Researcher: Which part of the target does this binder cover?

Modeller: The target is a DUF306 domain-containing protein from Corynebacterium halotolerans, possibly just one domain of it. The covered surface combines greasy strand residues, exposed strand backbone, and a short helix with neighboring loops rich in acidic side chains. A binder here has both oily and negatively charged ground to satisfy.

Researcher: Here are the sequences. The binder is a nanobody, numbered straight along its chain, and its starting design is the first reference.

Target: MAVGAAAGALLLCGCDSPPGEDAPDPEGTWGSREPGHPELTLEADGRAHGTDGCNQFTGSWYLADTEITFVDMTSTLMACENVDDWFADAATATIDDDTMHCFDAAGREIGTLPRQG

Starting binder: QVQLVESGGGLVQAGGSLRLSCAASGRTLSDYVMGWFRQAPGKEREIVGAIWSGGVITYYADSVRGRVTISRDYAQNTVYLQMNSLKPEDTAVYYCAAARKGKGYWGSDPEEYDYWGQGTQVTVSS

Modelled complex:
């Protein structure tokens, strides 16, 4: 939608984001496929799944303005040696080009995930 | 120095609901994984679920999956366990526990938790 449509959704719309400047595009896969590293897939229907490098999780996401919020992420419970599982602490994220910046509940940036090609 | 105090237990009929609270004092637990455990008479203490420090990622044991929800309130330094569709088999003492975030810990192993509450009794009648 050229005319500033941000969300593409007709009615329940993310119409609050101006299209002229890049509306965030969270859908896709972020992070790394390498074992021990976080990988996150955000699906168009609001589902999310991935790993923090040790445990697997599934849940949901939504976007309000420029902030991605992760919701109801349920995880396995495994122990892993020498894995920095920082993504397990993420609550929200924002996107800057091809980089997702992840934040804990206190709003501190705790890591980044590159967009997977 | 850290104290955890559970509340909200009691007697409830099968099919009912209870919300347990775990209030922490002495320090904020924002960097801790918070777990809920239970111990039924004659059984070992078992994990019910856990919530990671970010407040979003959770784990639930198969025996309660779909019937319980764990949440955190950072401003109140409190963790909740909402239990629905309760069954007589859920009768137990429920404990709140906190584990310092670290690599390679076992989230289900009670020995991995640094702080424990005194427990609150939940009794589900048929």
């Amino acid at each position: 939608m050229a005319v500033g449509a941000a969300a593409g959704a007709l009615l329940l719309c993310g119409c609050d984001s101006p299209p002229g400047e890049d509306a965030p595009d969270p859908e896709g896969t972020w992070g790394s496929r390498e074992p021990g590293h976080p990988e996150l897939t955000l699906e168009a229907d609001g589902r999310a799944h991935g790993t923090d490098g040790c445990n697997q999780f599934t849940g949901s996401w939504y976007l309000a303005d420029t902030e991605i919020t992760f919701v109801d992420m349920t995880s396995t419970l495994m122990a892993c040696e020498n894995v920095d599982d920082w993504f397990a602490d993420a609550a929200t994220a924002t996107i800057d080009d091809d980089t997702m910046h992840c934040f804990d509940a206190a709003g501190r940036e705790i890591g980044t995930l590159p967009r997977q090609g | 120095q850290v104290q955890l105090v559970e509340s909200g237990g009691g007697l409830v009929q099968a099919g009912g609901s209870l919300r347990l609270s775990c209030a922490a004092s002495g320090r904020t637990l924002s960097d801790y994984v918070m777990g809920w455990f239970r111990q039924a008479p004659g059984k070992e203490r078992e994990i019910v679920g856990a919530i990671w420090s970010g407040g979003v990622i959770t784990y639930y044991a198969d025996s309660v999956r779909g019937r319980v929800t764990i949440s955190r309130d950072y401003a109140q330094n409190t963790v909740y366990l909402q239990m629905n569709s309760l069954k007589p088999e859920d009768t137990a003492v429920y404990y709140c526990a906190a584990a310092r975030k670290g690599k390679g810990y076992w989230g289900s192993d009670p020995e991995e938790y640094d702080y424990w509450g005194q427990g609150t009794q939940v009794t589900v009648s048929s």

Modeller: One caution: every structure and every verdict on binding here is computed, and nobody has measured any of it.

Researcher: Begin with CDR2. Does G54N strengthen or weaken the complex with the target?

Modeller: It weakens it, by a large predicted margin, so the starting design stays the reference. The binder's G54 sits lightly against the target's A88, D89, A91 and A105. With N54 the model settles on no reliable placement, so the new contacts are unknown. A likely reason is size: asparagine brings bulk where glycine has no side chain.

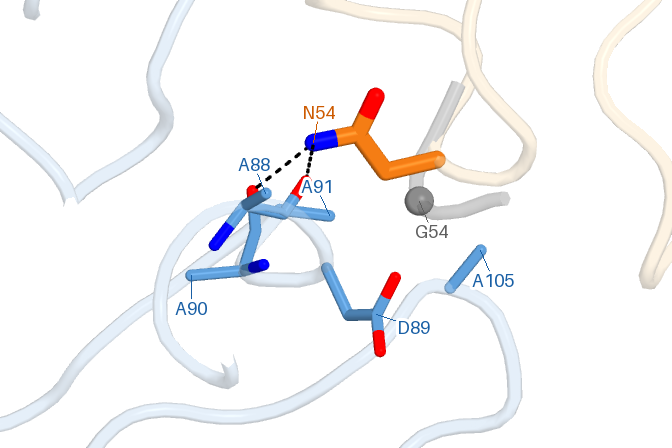
Close-up of G54N, with the old side chain in gray, the new one in orange and the target's A88, D89, A90, A91 and A105 in blue. Each close-up shows one of several predicted models, with close polar atoms joined by dashes; the text follows the consensus of the predictions, so the two can differ.

Researcher: Would you expect S53N/S108D, one substitution in CDR2 and one in CDR3, to help this binder engage the target?

Modeller: No, the prediction is that it hinders engagement, and the reference is kept. In the reference, S53 hydrogen-bonds to the target's D89, and S108 lies loosely near the target's L77. Neither new residue is placed with confidence. Aspartate's charge probably suits oily L77 poorly, but the pair can't be split to show which change matters.

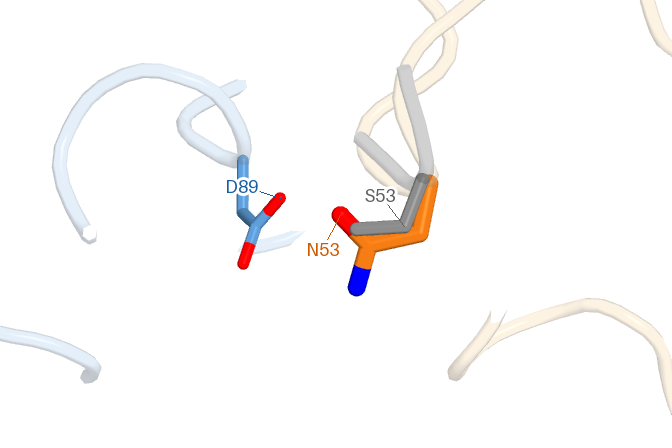
Close-up of S53N beside the target's D89.

Researcher: If you can, please tell me: with the G54V/I57Y variant, does the binder become less sticky toward the target?

Modeller: Yes, much less sticky by prediction, so it is set aside. I57 packs against the target's F57, M73 and A88, next to the tight spot at G54. The modelled pose of the double variant is unreliable. Both side chains grow, so crowding is a reasonable guess, though the blame can't be divided.

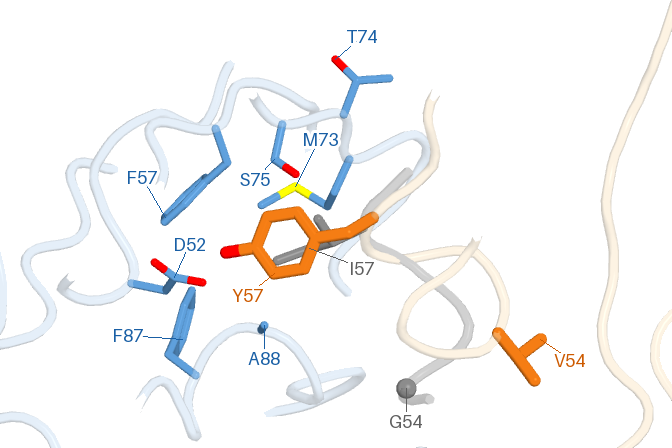
Close-up of I57Y and G54V, with the target's D52, F57, M73, T74, S75, F87 and A88.

Researcher: Is Y59D/W106R tolerated without loss of affinity?

Modeller: No, predicted affinity falls sharply, and the reference doesn't change. The binder's Y59, in CDR2, packs on the target's T76 and L77, while W106, in CDR3, grazes the target's A79. The variant has no dependable pose. Both substitutions swap an aromatic ring for a charge, which probably costs packing on this largely uncharged stretch.

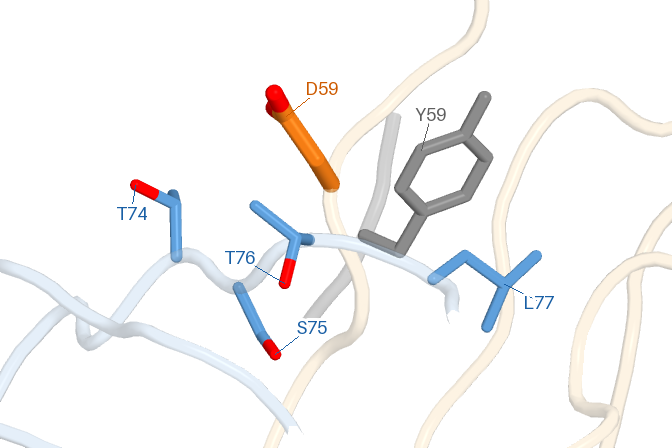
Close-up of Y59D, laid onto the earlier design's pose, with the target's T74, S75, T76 and L77.

Researcher: I only have budget for variants that improve binding. Does V56F/K101H qualify?

Modeller: It doesn't; predicted binding drops a long way, and the starting design remains the reference. V56 packs on the target's F70, M73 and A91 and pairs backbone to backbone with M73. K101 forms a salt bridge with the target's D89. The model can't place the replacements firmly. Phenylalanine is bulkier than valine, and histidine carries positive charge less reliably than lysine, so either may contribute.

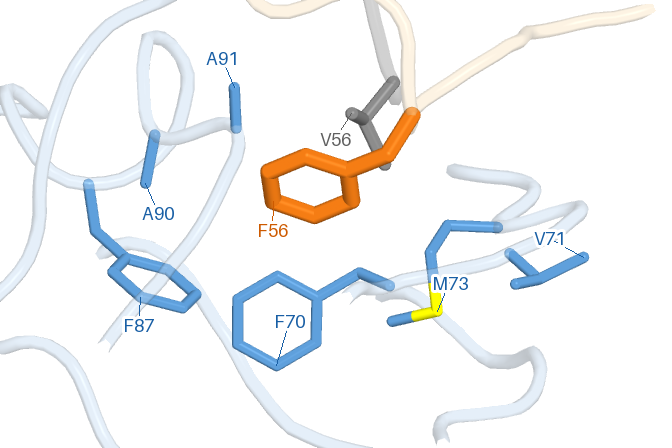
Close-up of V56F, with the target's F70, V71, M73, F87, A90 and A91.

Researcher: Back to position 54. Does G54L strengthen or weaken the complex with the target?

Modeller: It weakens it, according to the prediction, so G54 stays. Glycine's light contacts with the target's A88, D89, A91 and A105 give way to an uncertain placement. Leucine is greasy where asparagine is polar, yet both fare badly when tried alone. That points to bulk as the likely shared problem.

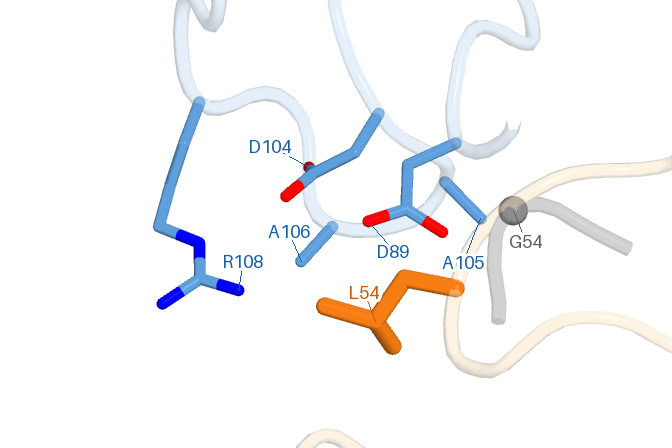
Close-up of G54L, with the target's D89, D104, A105, A106 and R108.

Researcher: Would you expect I57R to help this binder engage the target?

Modeller: Yes, it is predicted to help, and R57 is carried into a new reference. I57 packs on the target's F57, M73 and A88. R57 keeps F57 and A88, swaps M73 for S75, and adds a salt bridge with the target's D52. That opposite-charge pairing is the likely gain. The backbones of S53 and G54 also pick up hydrogen bonds to D89, while T58 loses its side-chain bond to the backbone of M73.

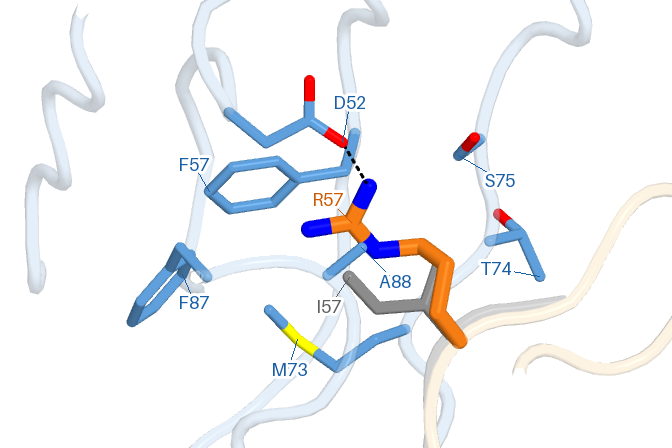
Close-up of I57R, with the target's D52, F57, M73, T74, S75, F87 and A88.

Researcher: With the S53N/Y59N variant, does the binder become less sticky toward the target?

Modeller: Yes, far less sticky in the prediction, and the R57 design holds its place. S53 reaches the target's D89 through both backbone and side chain, and Y59 packs on the target's T76 and L77. Neither asparagine is placed convincingly. Losing the tyrosine's ring probably hurts, but S53N came along too, so this isn't proof.

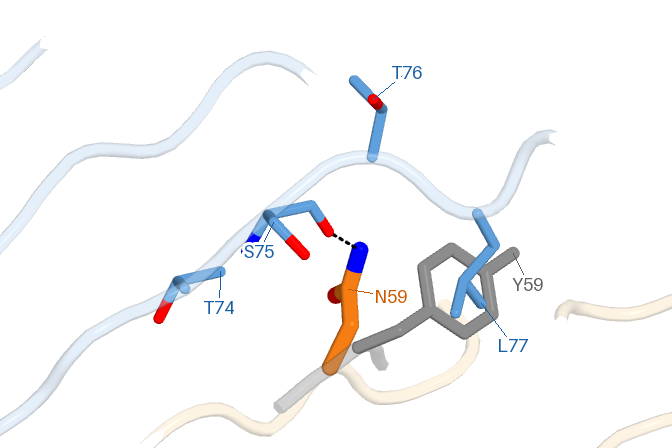
Close-up of Y59N, with the target's T74, S75, T76 and L77.

Researcher: Is D31I/V56A, a CDR1 change with a CDR2 change, tolerated without loss of affinity?

Modeller: No, some affinity is predicted to be lost, so the reference stands. A56 still packs on the target's F70 and pairs with the backbone of M73, but it gives up side-chain packing on M73 and A91. D31's faint contact with the target's R108 disappears, as do the backbone bonds from S53 and G54 to D89. Alanine's smaller side chain plausibly fills the greasy site less well.

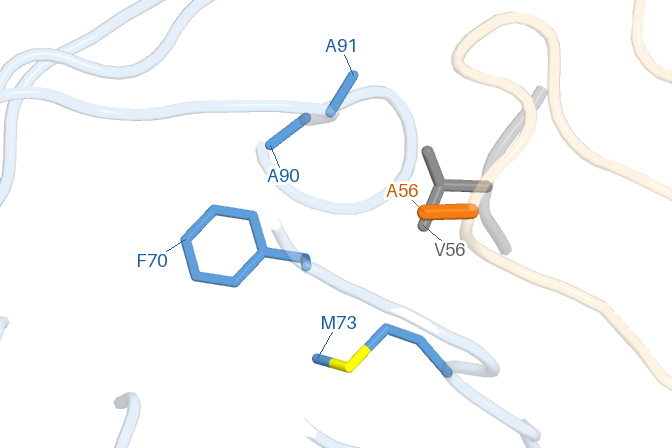
Close-up of V56A, with the target's F70, M73, A90 and A91.

Researcher: On the same budget rule, does S53G/T58K qualify?

Modeller: It doesn't; predicted binding is flat, and neither substitution is adopted. G53 loses the serine side chain's bond to the target's D89 but keeps the backbone one. K58 retains its backbone pairing with the target's M73 and S75. The preserved backbone contacts may be why little changes.

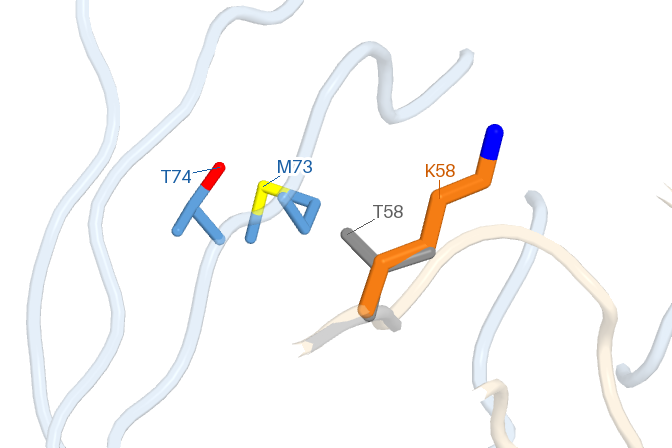
Close-up of T58K, with the target's M73 and T74.

Researcher: Does D31E/Y59L strengthen or weaken the complex with the target?

Modeller: It weakens it, by prediction, and the R57 design continues as reference. L59 packs on the target's S75 and L77 but leaves T76, and E31 has no lasting contact. G54 loses its backbone bond to D89, though V56 and T58 gain contacts on the strand. The tally is mixed; leucine's lack of an aromatic ring is one possible reason.

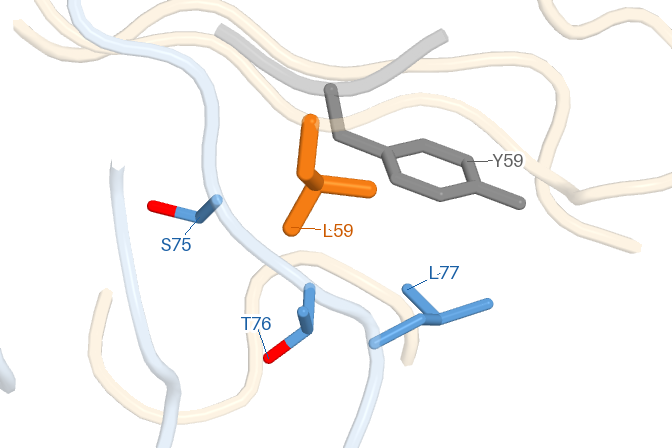
Close-up of Y59L, with the target's S75, T76 and L77.

Researcher: Would you expect K101R/S108Q, both in CDR3, to help this binder engage the target?

Modeller: Yes, the prediction favors it, and both substitutions join the reference. K101 bridges only the target's D89. R101 forms salt bridges with D85 and D89, and its side chain also bonds to the backbone of D85. Q108 packs on the target's L77 and bonds to its backbone, where S108 made only slight contact. Arginine's broader charged group probably suits two acidic neighbors, but the pair shares the credit. The backbone bond from S53 to D89 is lost.

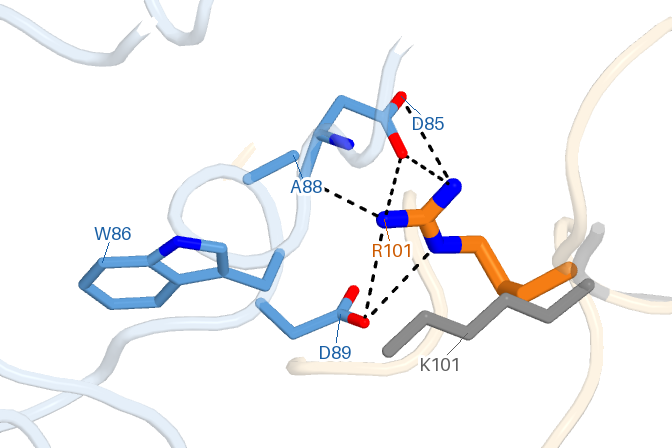
Close-up of K101R, with the target's D85, W86, A88 and D89.

Researcher: With the G54S/G107Y variant, does the binder become less sticky toward the target?

Modeller: No, stickier, if the prediction holds, and both substitutions are kept. S54 rests lightly near the target's D89, A90, A91 and A105, without G54's backbone bond to D89. Y107 packs on L77, which G107 only skimmed. T58 gains bonds to the target's T74 and S75, while S53 loses its bond to D89. The added aromatic packing is a plausible source of the gain, though the two changes aren't separated.

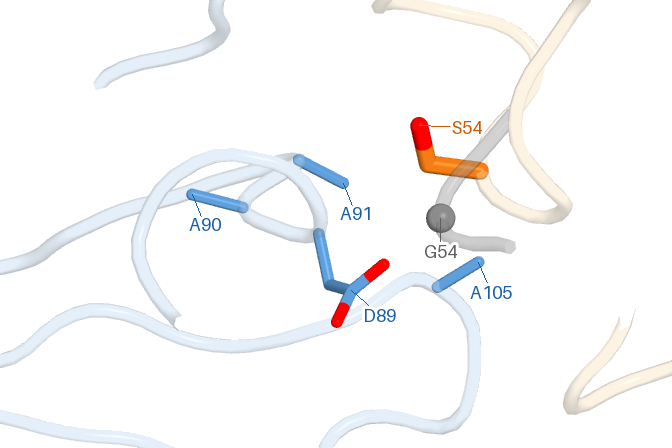
Close-up of G54S, with the target's D89, A90, A91 and A105.

Researcher: Is D31E/Y105T tolerated without loss of affinity?

Modeller: No, the predicted loss is large, so the S54/Y107 design remains the reference. There, D31 forms a salt bridge with the target's R108; E31 doesn't hold it, despite carrying the same charge. T105 touches the target's M78 faintly, much as Y105 touched A79. T58's backbone bond to S75 and Y60's packing on T74 also go. The lost salt bridge may matter, but these contacts don't clearly account for so large a drop.

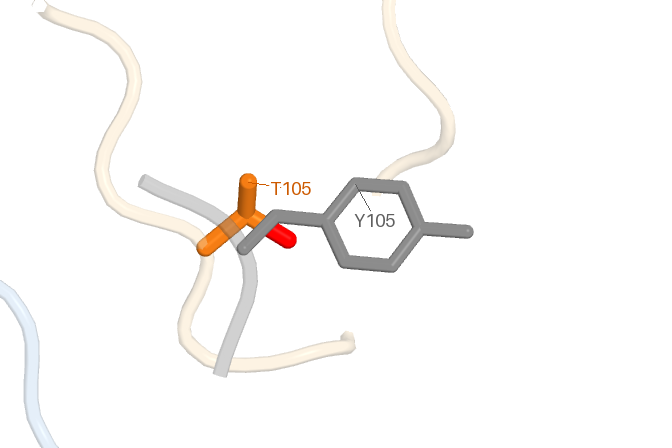
Close-up of Y105T, which has no target residue close enough to be drawn.

Researcher: Does A50L/Y59H qualify for my budget?

Modeller: It doesn't; predicted binding goes down steeply, and the reference is unchanged. L50 gains packing on the target's L77, where A50 had no steady contact, but W52 loses its own packing there. H59 bonds to the backbone of S75 and keeps L77, yet leaves T76. D31's salt bridge with R108 vanishes too. Leucine's extra bulk may be displacing W52, and new contacts with D89 and A88 from S53 and S54 don't rescue the prediction.

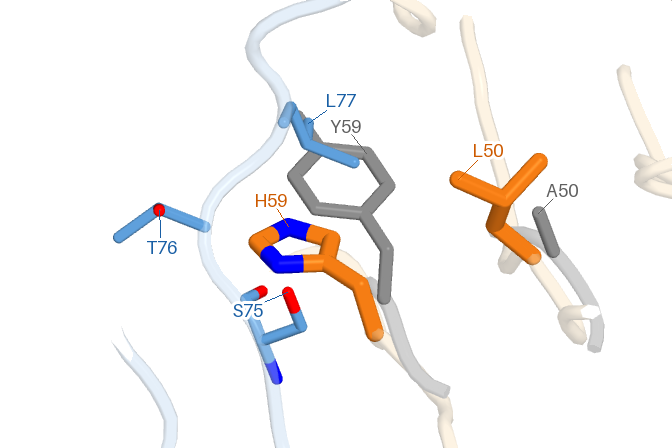
Close-up of Y59H and A50L, with the target's S75, T76 and L77.

Researcher: Does V33A/Y59H strengthen or weaken the complex with the target?

Modeller: It weakens it, again by a large predicted margin, and the reference stays put. H59 makes the same contacts as before, with S75 and L77 but not T76. T58 loses its bonds to T74 and S75, and Y60 no longer packs on T74. Position 33 never touches the target, so any effect from it would be indirect. The contacts don't say which substitution is responsible.

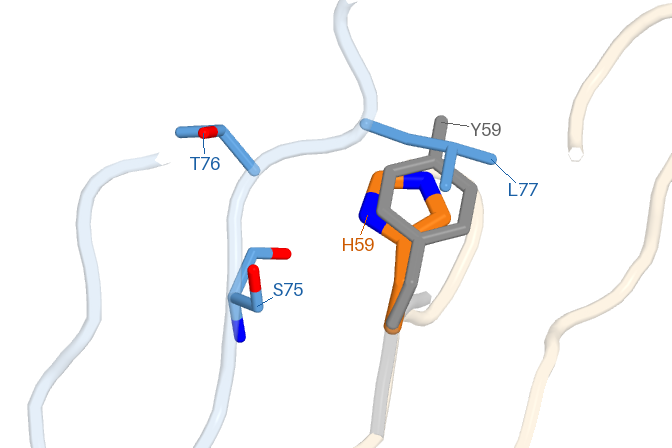
Close-up of Y59H, tried with V33A, and the target's S75, T76 and L77.

Researcher: Would you expect W52D/R101E to help this binder engage the target?

Modeller: No, it is expected to hinder engagement severely, so W52 and R101 remain. W52 packs on the target's L77 and A88, and R101 bridges D85 and D89. The variant yields no trustworthy pose. Glutamate would set negative charge against those aspartates, a likely source of repulsion, while W52D removes a large ring.

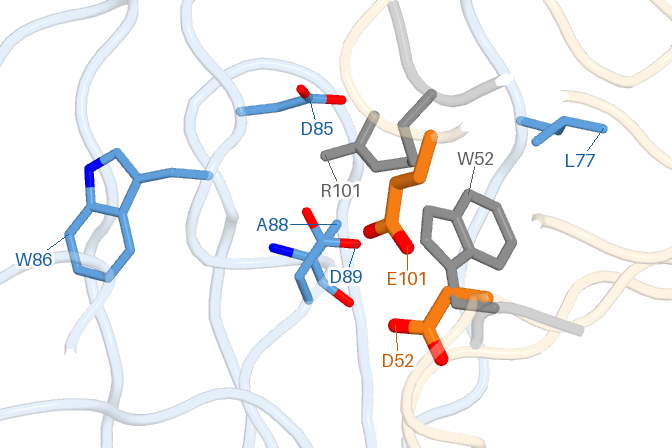
Close-up of R101E and W52D, laid onto the earlier design's pose, with the target's L77, D85, W86, A88 and D89.

Researcher: With the R101H/K103R variant, does the binder become less sticky toward the target?

Modeller: Yes, much less sticky by prediction, and the reference survives. R101 holds D85 and D89, while K103 packs on the target's D84. The new side chains can't be placed reliably. K103R keeps its positive charge, whereas histidine is often neutral, so R101H is the likelier culprit, though not an isolated one.

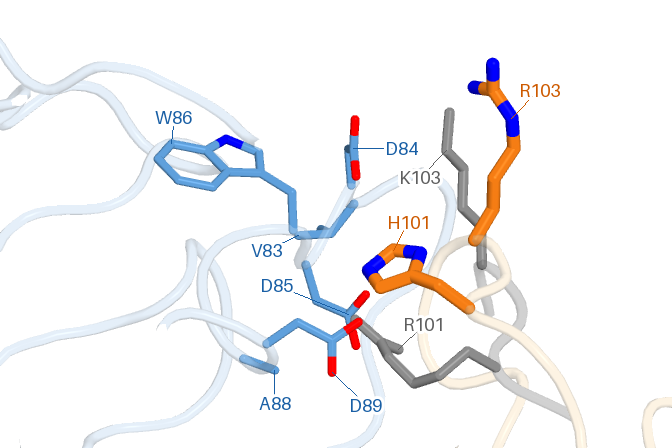
Close-up of R101H and K103R, with the target's V83, D84, D85, W86, A88 and D89.

Researcher: Which design comes out on top?

Modeller: The one carrying I57R, K101R/S108Q and G54S/G107Y. It is predicted to bind far better than the starting design.

Final binder: QVQLVESGGGLVQAGGSLRLSCAASGRTLSDYVMGWFRQAPGKEREIVGAIWSSGVRTYYADSVRGRVTISRDYAQNTVYLQMNSLKPEDTAVYYCAAARRGKGYWYQDPEEYDYWGQGTQVTVSS

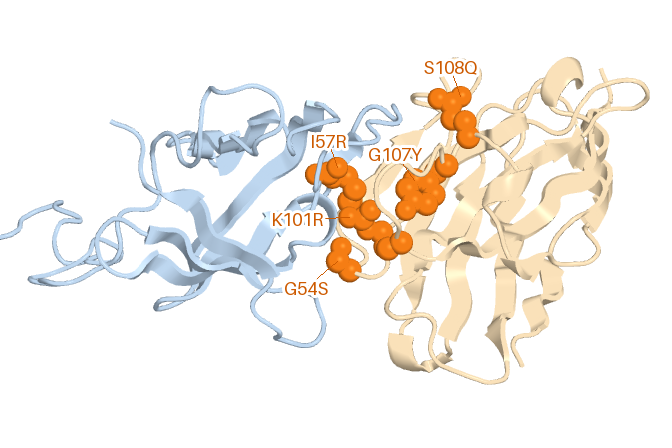
The whole final complex, with the target in pale blue, the binder in pale orange and the side chains that differ from the start as orange spheres.

Researcher: So what does this target want from a binder?

Modeller: The predictions favor positive charge facing its acids: arginine at 57 for D52, the clearest lesson because it was tested alone, and arginine at 101 for D85 and D89. Histidine or glutamate at 101 accompanies large losses, always with a partner change.

They also favor aromatic packing around L77, from W52, Y59 and Y107. Every replacement tried at Y59 loses ground, though never on its own. Q108 adds packing and a backbone bond there, again as half of a pair. V56 suits the greasy strand site; both larger and smaller substitutes coincide with losses, also in pairs.

Keep position 54 small. Asparagine and leucine each fail there alone, while serine is accepted alongside Y107. S53's side-chain bond to D89 looks dispensable, since designs without it can hold level or improve. D31 is worth keeping for R108, but more tentatively. Above all, avoid bulk at 54, negative charge near the aspartates, and trading away the rings around L77.